Interviewer: What surface does the binder cover on this target, a polyketide cyclase from the Telluria group?

Designer: A patch of helices and loops, where tryptophans, phenylalanines and leucines lie alongside arginines and a histidine. All the structures here, and all verdicts on whether a change helps binding, hurts it or leaves it alone, are computed rather than measured.

Interviewer: The target sequence is: MNIAQTERIIDADIAEVWEKVCFYEEVKGRPNWFLRWALPLPVRTVGDHKTVGTLCRCEYGDQQFILKRITRSSHNAALEFSVTQASEQFQRHLALLGGSIYLSRLPDGRTLVSMATSYAPKGADNMLRRFLVDQVIRSMHRFVMGDMANSIRHARKAQPANC

The starting design, a 92-residue minibinder, is: SLREKLAEVFLNYLDEIVEEEFEEFISLLIESSGFSEEQAEIFRRFLSSDSTEAIEEYKEELDEAFKDDEDEEVLEQKEFAFNAISIYKRER

This is the structural model for those sequences.
């Protein structure tokens, strides 16, 4: 079992970040250079991330998808899931097993986000292949975390009285 | 397009560890990155080098050639390419 992990600090309170983790439906923004050619881009997530046992569907371009079952949901702290099904492109080179999102409050009030994805390789498994696959997964993490940060900033601006 | 060919070569490499496909993948990556010609040429020399002992010398040369770059994406591309080539050479 291999694990790819990415951390990022988001300039927002932990409760704001947690709400985005539990309730993000559309992913918008500019993909990083690596994602623009490596994988279908995430589009949206459908489902309740707050209830353990719930199935959530992550939709991607080219009609690709991943079904996740929530296995842990600790308010302002942790979301964990297992992958119950993945569409063809995601199963071609590896078996996605599950993932996690952990939140930690920093002393300055910002939030540290740690995303991890677990997978099993299909076929050859050497250091170069692990590095390449790790980079693809971490690029996806960075894209999602960047979209979370942007979404929080836009929500702050979009709440004037005349919205 | 170059982007589509890069993706195809990368995915083929993930299925099979084939020396020629990795070198094609890296060559296409260098071409599609935001590198200057000087920067790209250093990576091409690094890729074609036969010596793992030269890795530190190429690291220093690349660090110098990229010292004034402020584009986070270009610096990410540099780090990716350097690490991928380094691992490739050590596994050979």
């Amino acid at each position: 079992m291999n694990i790819a992990q990415t951390e990022r600090i988001i300039d927002a309170d932990i409760a704001e970040v947690w709400e985005k983790v539990c309730f993000y439906e559309e992913v918008k923004g500019r993909p990083n250079w690596f994602l623009r050619w490596a994988l279908p881009l995430p589009v949206r997530t459908v489902g309740d991330h707050k209830t353990v046992g719930t199935l959530c569907r992550c939709e991607y371009g080219d009609q690709q998808f991943i079904l996740k079952r929530i296995t842990r949901s600790s308010h302002n702290a942790a979301l964990e899931f297992s992958v119950t099904q993945a569409s063809e492109q995601f199963q071609r080179h590896l078996a996605l097993l599950g993932g996690s999102i952990y939140l930690s409050r920093l002393p300055d009030g910002r939030t540290l986000v740690s995303m991890a994805t677990s997978y099993a390789p299909k076929g050859a498994d050497n250091m170069l292949r692990r590095f390449l696959v790790d980079q693809v997964i971490r690029s996806m993490h960075r894209f999602v975390m960047g979209d979370m940060a942007n979404s929080i900033r836009h929500a702050r601006k979009a709440q004037p009285a005349n919205c | 397009s170059l982007r589509e060919k890069l993706a195809e070569v990368f995915l083929n490499y993930l299925d099979e560890i084939v020396e020629e496909e990795f070198e094609e993948f890296i060559s296409l990556l260098i071409e599609s990155s935001g590198f200057s010609e000087e920067q790209a040429e250093i990576f091409r020399r690094f890729l074609s080098s036969d010596s793992t002992e030269a890795i530190e010398e190429y690291k220093e040369e690349l660090d110098e050639a990229f010292k004034d770059d402020e584009d986070e994406e270009v610096l990410e591309q540099k780090e990716f390419a350097f690490n991928a080539i380094s691992i490739y050479k050590r596994e050979r």

Each candidate makes one change to the best design so far. What happens with Phe22Asn?

Designer: Phe22, in the binder's second helix, rests against the target's Leu128. The predicted effect is strongly negative. Asparagine still reaches Leu128, but a small polar amide is probably a poor substitute for a broad hydrophobic ring beside a leucine. Phenylalanine stays.

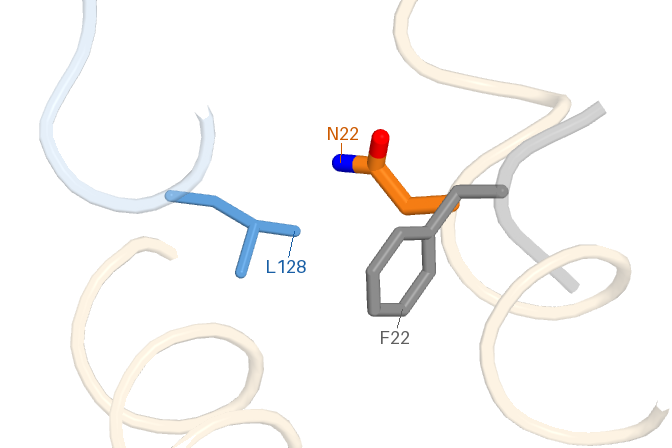
Phe22Asn beside the target's Leu128, with the old side chain in gray, the new one in orange and the target in blue. Each close-up shows one of several predicted models, with close polar atoms joined by dashes; the description keeps to bonds found in a majority of the models.

Interviewer: What about Ala7Asp, in the first helix?

Designer: Ala7 touches the target's Trp37. The change is predicted to be neutral and is not kept. Aspartate maintains that contact, so there seems to be room for it. Elsewhere, the binder's Glu73 loses a salt bridge to the target's Arg30.

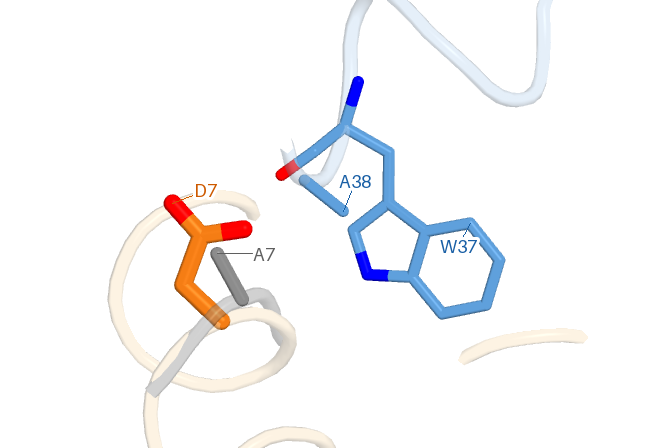
Ala7Asp with the target's Trp37 and Ala38.

Interviewer: How does Glu76Phe fare?

Designer: Glu76, in the binder's fifth helix, only grazes the target's Trp33. The modelled interaction gets much weaker, and the change is dropped. This candidate has no reliable placement on the target, so its contacts cannot explain the result. A bulky ring may simply not fit here.

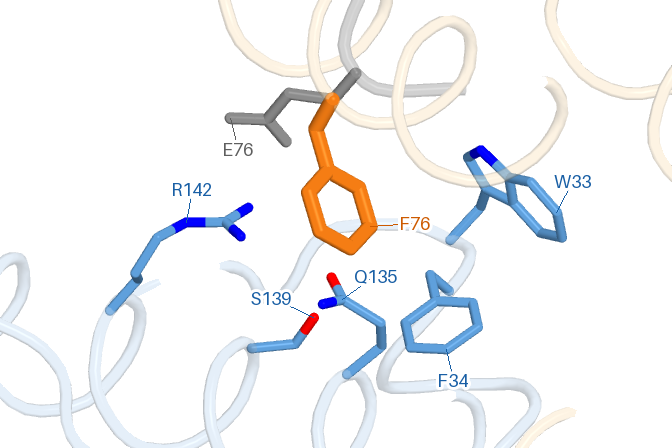
Glu76Phe with target residues including Trp33, Phe34 and Arg142.

Interviewer: And Ala84Phe, further along that helix?

Designer: Ala84 sits against the target's Phe131. The change is predicted to be harmful, so alanine stays. The ring reaches the target's Leu128 and Leu132 as well as Phe131, but the binder's Arg3, Ile17 and Glu73 each lose a contact. Extra bulk may shift the binder, gaining contact locally at a cost elsewhere.

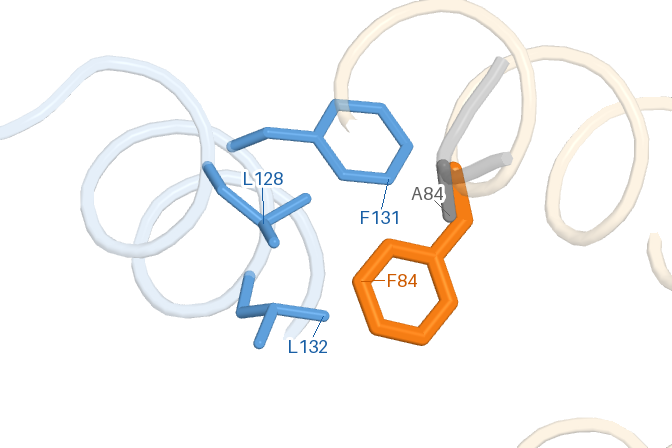
Ala84Phe with the target's Leu128, Phe131 and Leu132.

Interviewer: What does Glu76Val do?

Designer: It replaces the same glutamate that brushes the target's Trp33. The change is predicted to be harmless, but brings no gain and is not kept. Valine makes fuller contact with Trp33. Its tolerance suggests that phenylalanine's problem is size or shape, more than loss of the charge.

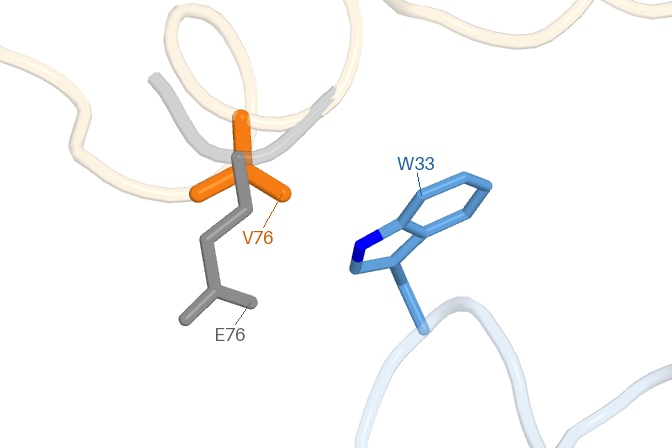
Glu76Val beside the target's Trp33.

Interviewer: Back in the first helix, what about Phe10Val?

Designer: Phe10 lies against the target's Trp37, Leu132 and Val136. The change is predicted to be highly deleterious and is discarded. Valine merely skims the target's Ala38, and the binder's Ala7 and Phe25 also lose their packing against Trp37. The ring probably ties together hydrophobic residues from separate stretches of the target, a span too wide for valine.

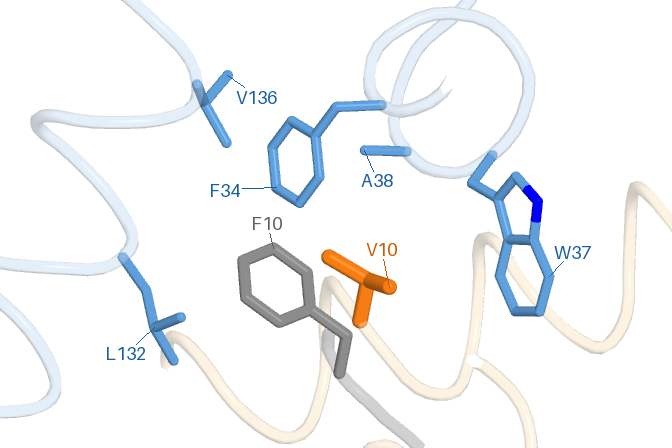
Phe10Val with target residues including Trp37, Leu132 and Val136.

Interviewer: What is the prediction for Arg3Leu?

Designer: Arg3, near the start of the binder's first helix, contacts the target's Arg36 and Trp37. The predicted effect is positive, making this the best design so far. Leucine keeps only the Trp37 contact, while the binder's Leu14 gains one with the target's Leu132. Leucine suits an aromatic neighbour, and removing a positive charge beside Arg36 may relieve repulsion.

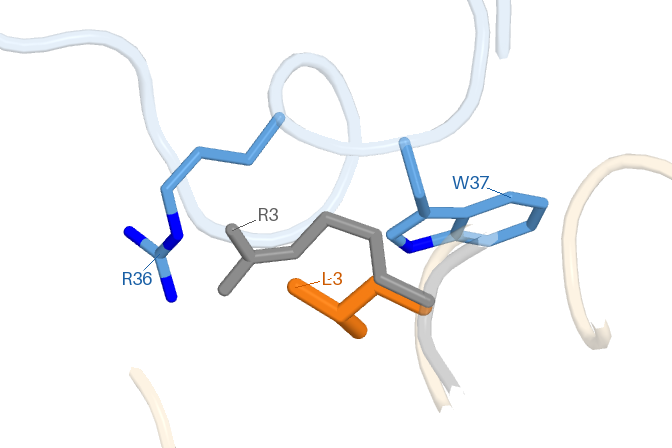
Arg3Leu with the target's Arg36 and Trp37.

Interviewer: With Leu3 carried forward, how does Phe80Tyr do?

Designer: Phe80, in the fifth helix, nestles among the target's Trp33, Phe34, Phe131, Leu132 and Gln135. The modelled interaction becomes far weaker, so phenylalanine stays. No dependable bound arrangement emerges to show why. Tyrosine adds only a hydroxyl, but this largely hydrophobic site may offer it neither room nor a hydrogen-bond partner.

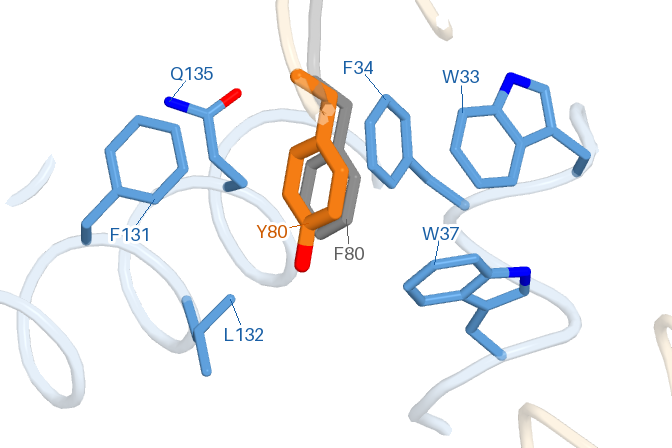
Phe80Tyr with target residues including Trp33, Phe34, Phe131 and Leu132.

Interviewer: And the same substitution in the second helix, Phe22Tyr?

Designer: Phe22 leans on the target's Leu128. The change is predicted to be very harmful and is dropped. The binder's position is too uncertain to read contacts from. Since asparagine also fares badly, my inference is that this position favors a wholly nonpolar ring, possibly for the binder's own packing too.

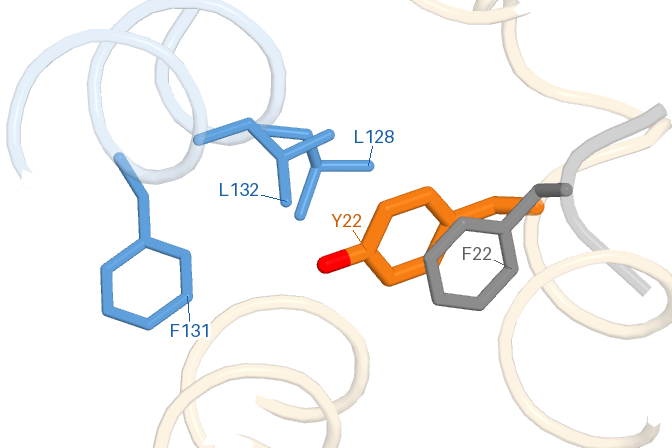
Phe22Tyr with the target's Leu128, Phe131 and Leu132.

Interviewer: What comes of Leu29Met?

Designer: Leu29, also in the second helix, touches the target's Trp33. The predicted effect is negative, and leucine remains. Methionine reaches both Trp33 and Trp37, but the first helix's contacts rearrange. The binder's Ala7 gains a backbone hydrogen bond to Trp37, while its Phe10, Leu11 and Tyr13 lose the target's Trp37, His93 and Leu128, respectively. Those losses may outweigh the gains.

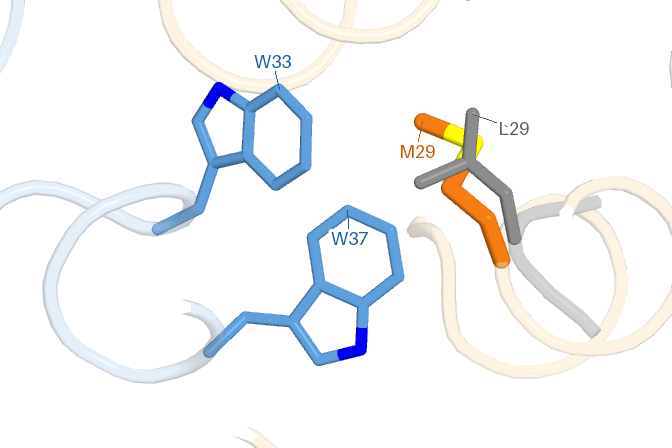
Leu29Met with the target's Trp33 and Trp37.

Interviewer: How about Ala7Ser?

Designer: In the best design so far, Ala7 makes only glancing contact with the target's Trp37. The change is predicted to be beneficial and is carried forward. Serine lies against Trp37 and hydrogen-bonds to its backbone, although the binder's Asp15 loses a salt bridge to the target's Arg92. Loops often leave backbone groups available, and a hydroxyl can donate a hydrogen bond where alanine and charged aspartate cannot, which may explain the gain.

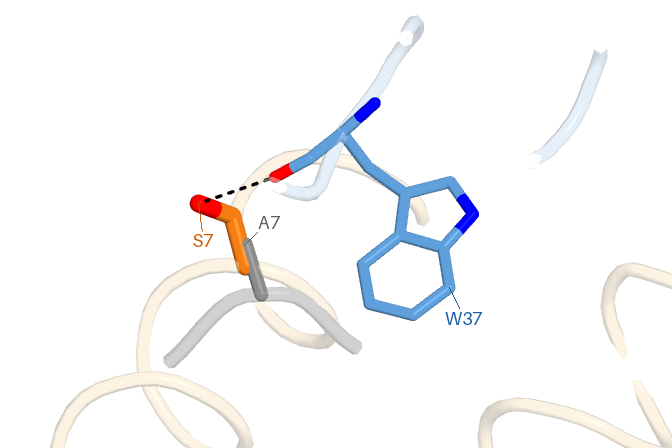
Ala7Ser beside the target's Trp37.

Interviewer: One helical turn along, what does Leu11Asn do?

Designer: Leu11 rests on the target's His93. The modelled interaction gets stronger, and this candidate becomes the best design so far. Asparagine hydrogen-bonds to His93 and touches the target's Arg92. The binder's Asp15 regains its salt bridge, and its Leu14 picks up the target's His93 and Val133. An amide probably matches this polar part of the surface better than leucine does.

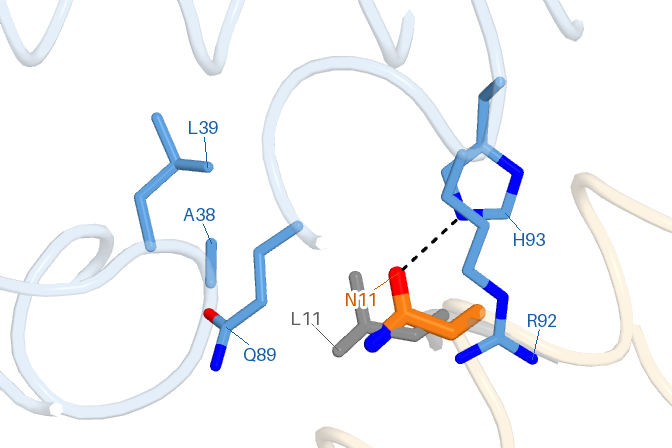
Leu11Asn with target residues including Arg92 and His93.

Interviewer: What happens with Glu76Asp?

Designer: At this stage, the binder's Glu76 has no consistent partner on the target. The change is predicted to be neutral and is not adopted. Aspartate finds no partner either, so shortening the side chain while keeping its charge probably alters little.

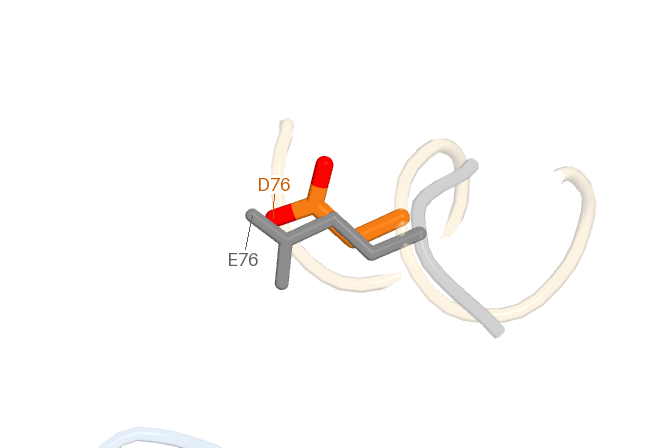
Glu76Asp, with no target residue near enough to be drawn.

Interviewer: And Tyr13Lys?

Designer: Tyr13, in the first helix, covers the target's Leu128 and Leu132. The modelled interaction stays about as strong, and tyrosine is retained. Lysine makes no lasting target contact, while the binder's Asn11 trades its hydrogen bond to the target's His93 for others with Trp37 and Arg92. These may compensate, or the tyrosine may contribute less than its contacts suggest.

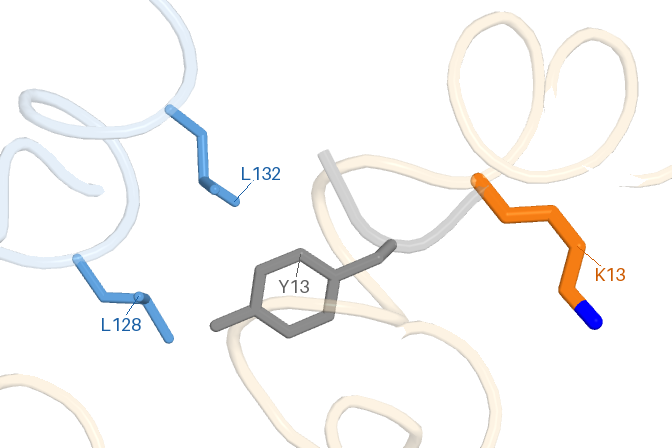
Tyr13Lys with the target's Leu128 and Leu132.

Interviewer: What does Asp15Trp do in the same helix?

Designer: Asp15 forms a salt bridge with the target's Arg92 and a hydrogen bond with its His93. The change is predicted to be deleterious, so aspartate stays. Tryptophan contacts the target's Leu39, His93 and Leu94, with a backbone hydrogen bond to His93. However, the salt bridge disappears, and the binder's Asn11 loses Arg92 and His93. The added packing apparently cannot replace that polar network.

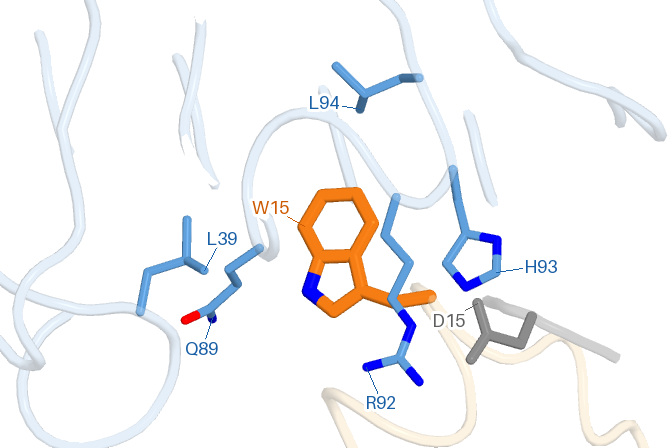
Asp15Trp with target residues including Leu39, Arg92, His93 and Leu94.

Interviewer: How does Leu29Tyr fare?

Designer: The binder's Leu29 now touches both Trp33 and Trp37 of the target. The change is predicted to be helpful and is kept. Tyrosine holds both contacts and adds a hydrogen bond to Trp33. The binder's Leu3 and Ser32 also meet Trp33, while its Phe80 lets go of it. Methionine reaches both tryptophans too, so the benefit probably comes from the rigid ring, its hydroxyl, or both.

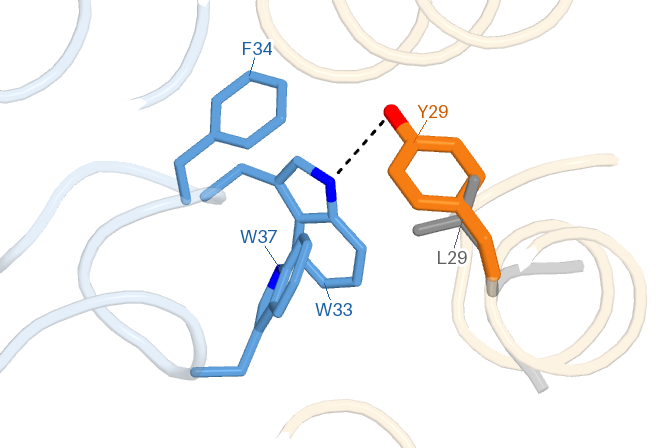
Leu29Tyr with the target's Trp33, Phe34 and Trp37.

Interviewer: What about Ile17Gly?

Designer: Ile17, in the loop after the binder's first helix, contacts the target's Ala124, Asp125 and Arg129. The change is predicted to be harmless, though without a gain it is not kept. Glycine loses those contacts, and the binder's Leu14 loses the target's Leu132. The contacts do not explain why this costs so little.

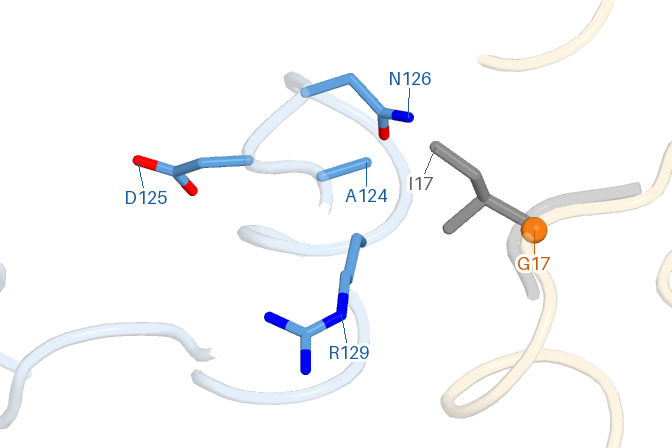
Ile17Gly with the target's Ala124, Asp125, Asn126 and Arg129.

Interviewer: And Glu41Asp?

Designer: Glu41, in the binder's third helix, has no regular contact with the target. The predicted effect is neutral, and glutamate stays. Aspartate does not engage the target either, as expected for a conservative swap outside the interface.

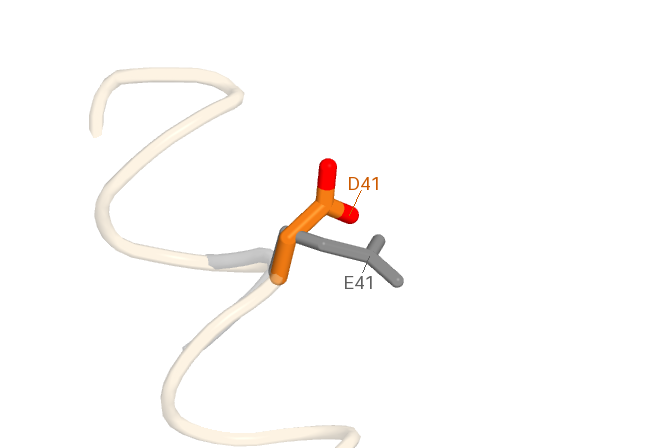
Glu41Asp, with no target residue close enough to show.

Interviewer: Which design is best overall?

Designer: The one combining Arg3Leu, Ala7Ser, Leu11Asn and Leu29Tyr. Its modelled interaction is far stronger than the starting design's, and its interface is predicted with confidence. Its sequence is: SLLEKLSEVFNNYLDEIVEEEFEEFISLYIESSGFSEEQAEIFRRFLSSDSTEAIEEYKEELDEAFKDDEDEEVLEQKEFAFNAISIYKRER

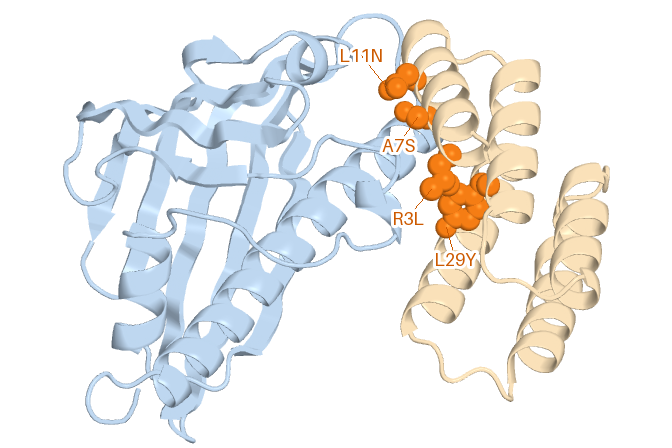
The whole final complex, with the target in pale blue, the binder in pale orange and the side chains that differ from the start as orange spheres.

Interviewer: So what does this target want from a binder?

Designer: The predictions favor a hydrophobic core of phenylalanines at binder positions 10, 22 and 80, covering the target's Phe34, Trp37, Leu128, Phe131, Leu132 and Val136. Around the target's Trp33 and Trp37, they favor leucine at binder position 3, a small hydrogen-bond donor at 7 and tyrosine at 29. Facing the target's Arg92 and His93, they prefer polar partners, asparagine at 11 and aspartate at 15.

Binder positions 13, 17 and 41 tolerate the substitutions tried, and 76 accepts valine or aspartate. The predictions argue against shrinking the ring at 10, adding polarity at 22 or 80, methionine at 29, and bulky aromatics at 15, 76 or 84. They favor side chains that match the local chemistry and preserve neighbouring interactions over those that merely touch more of the target.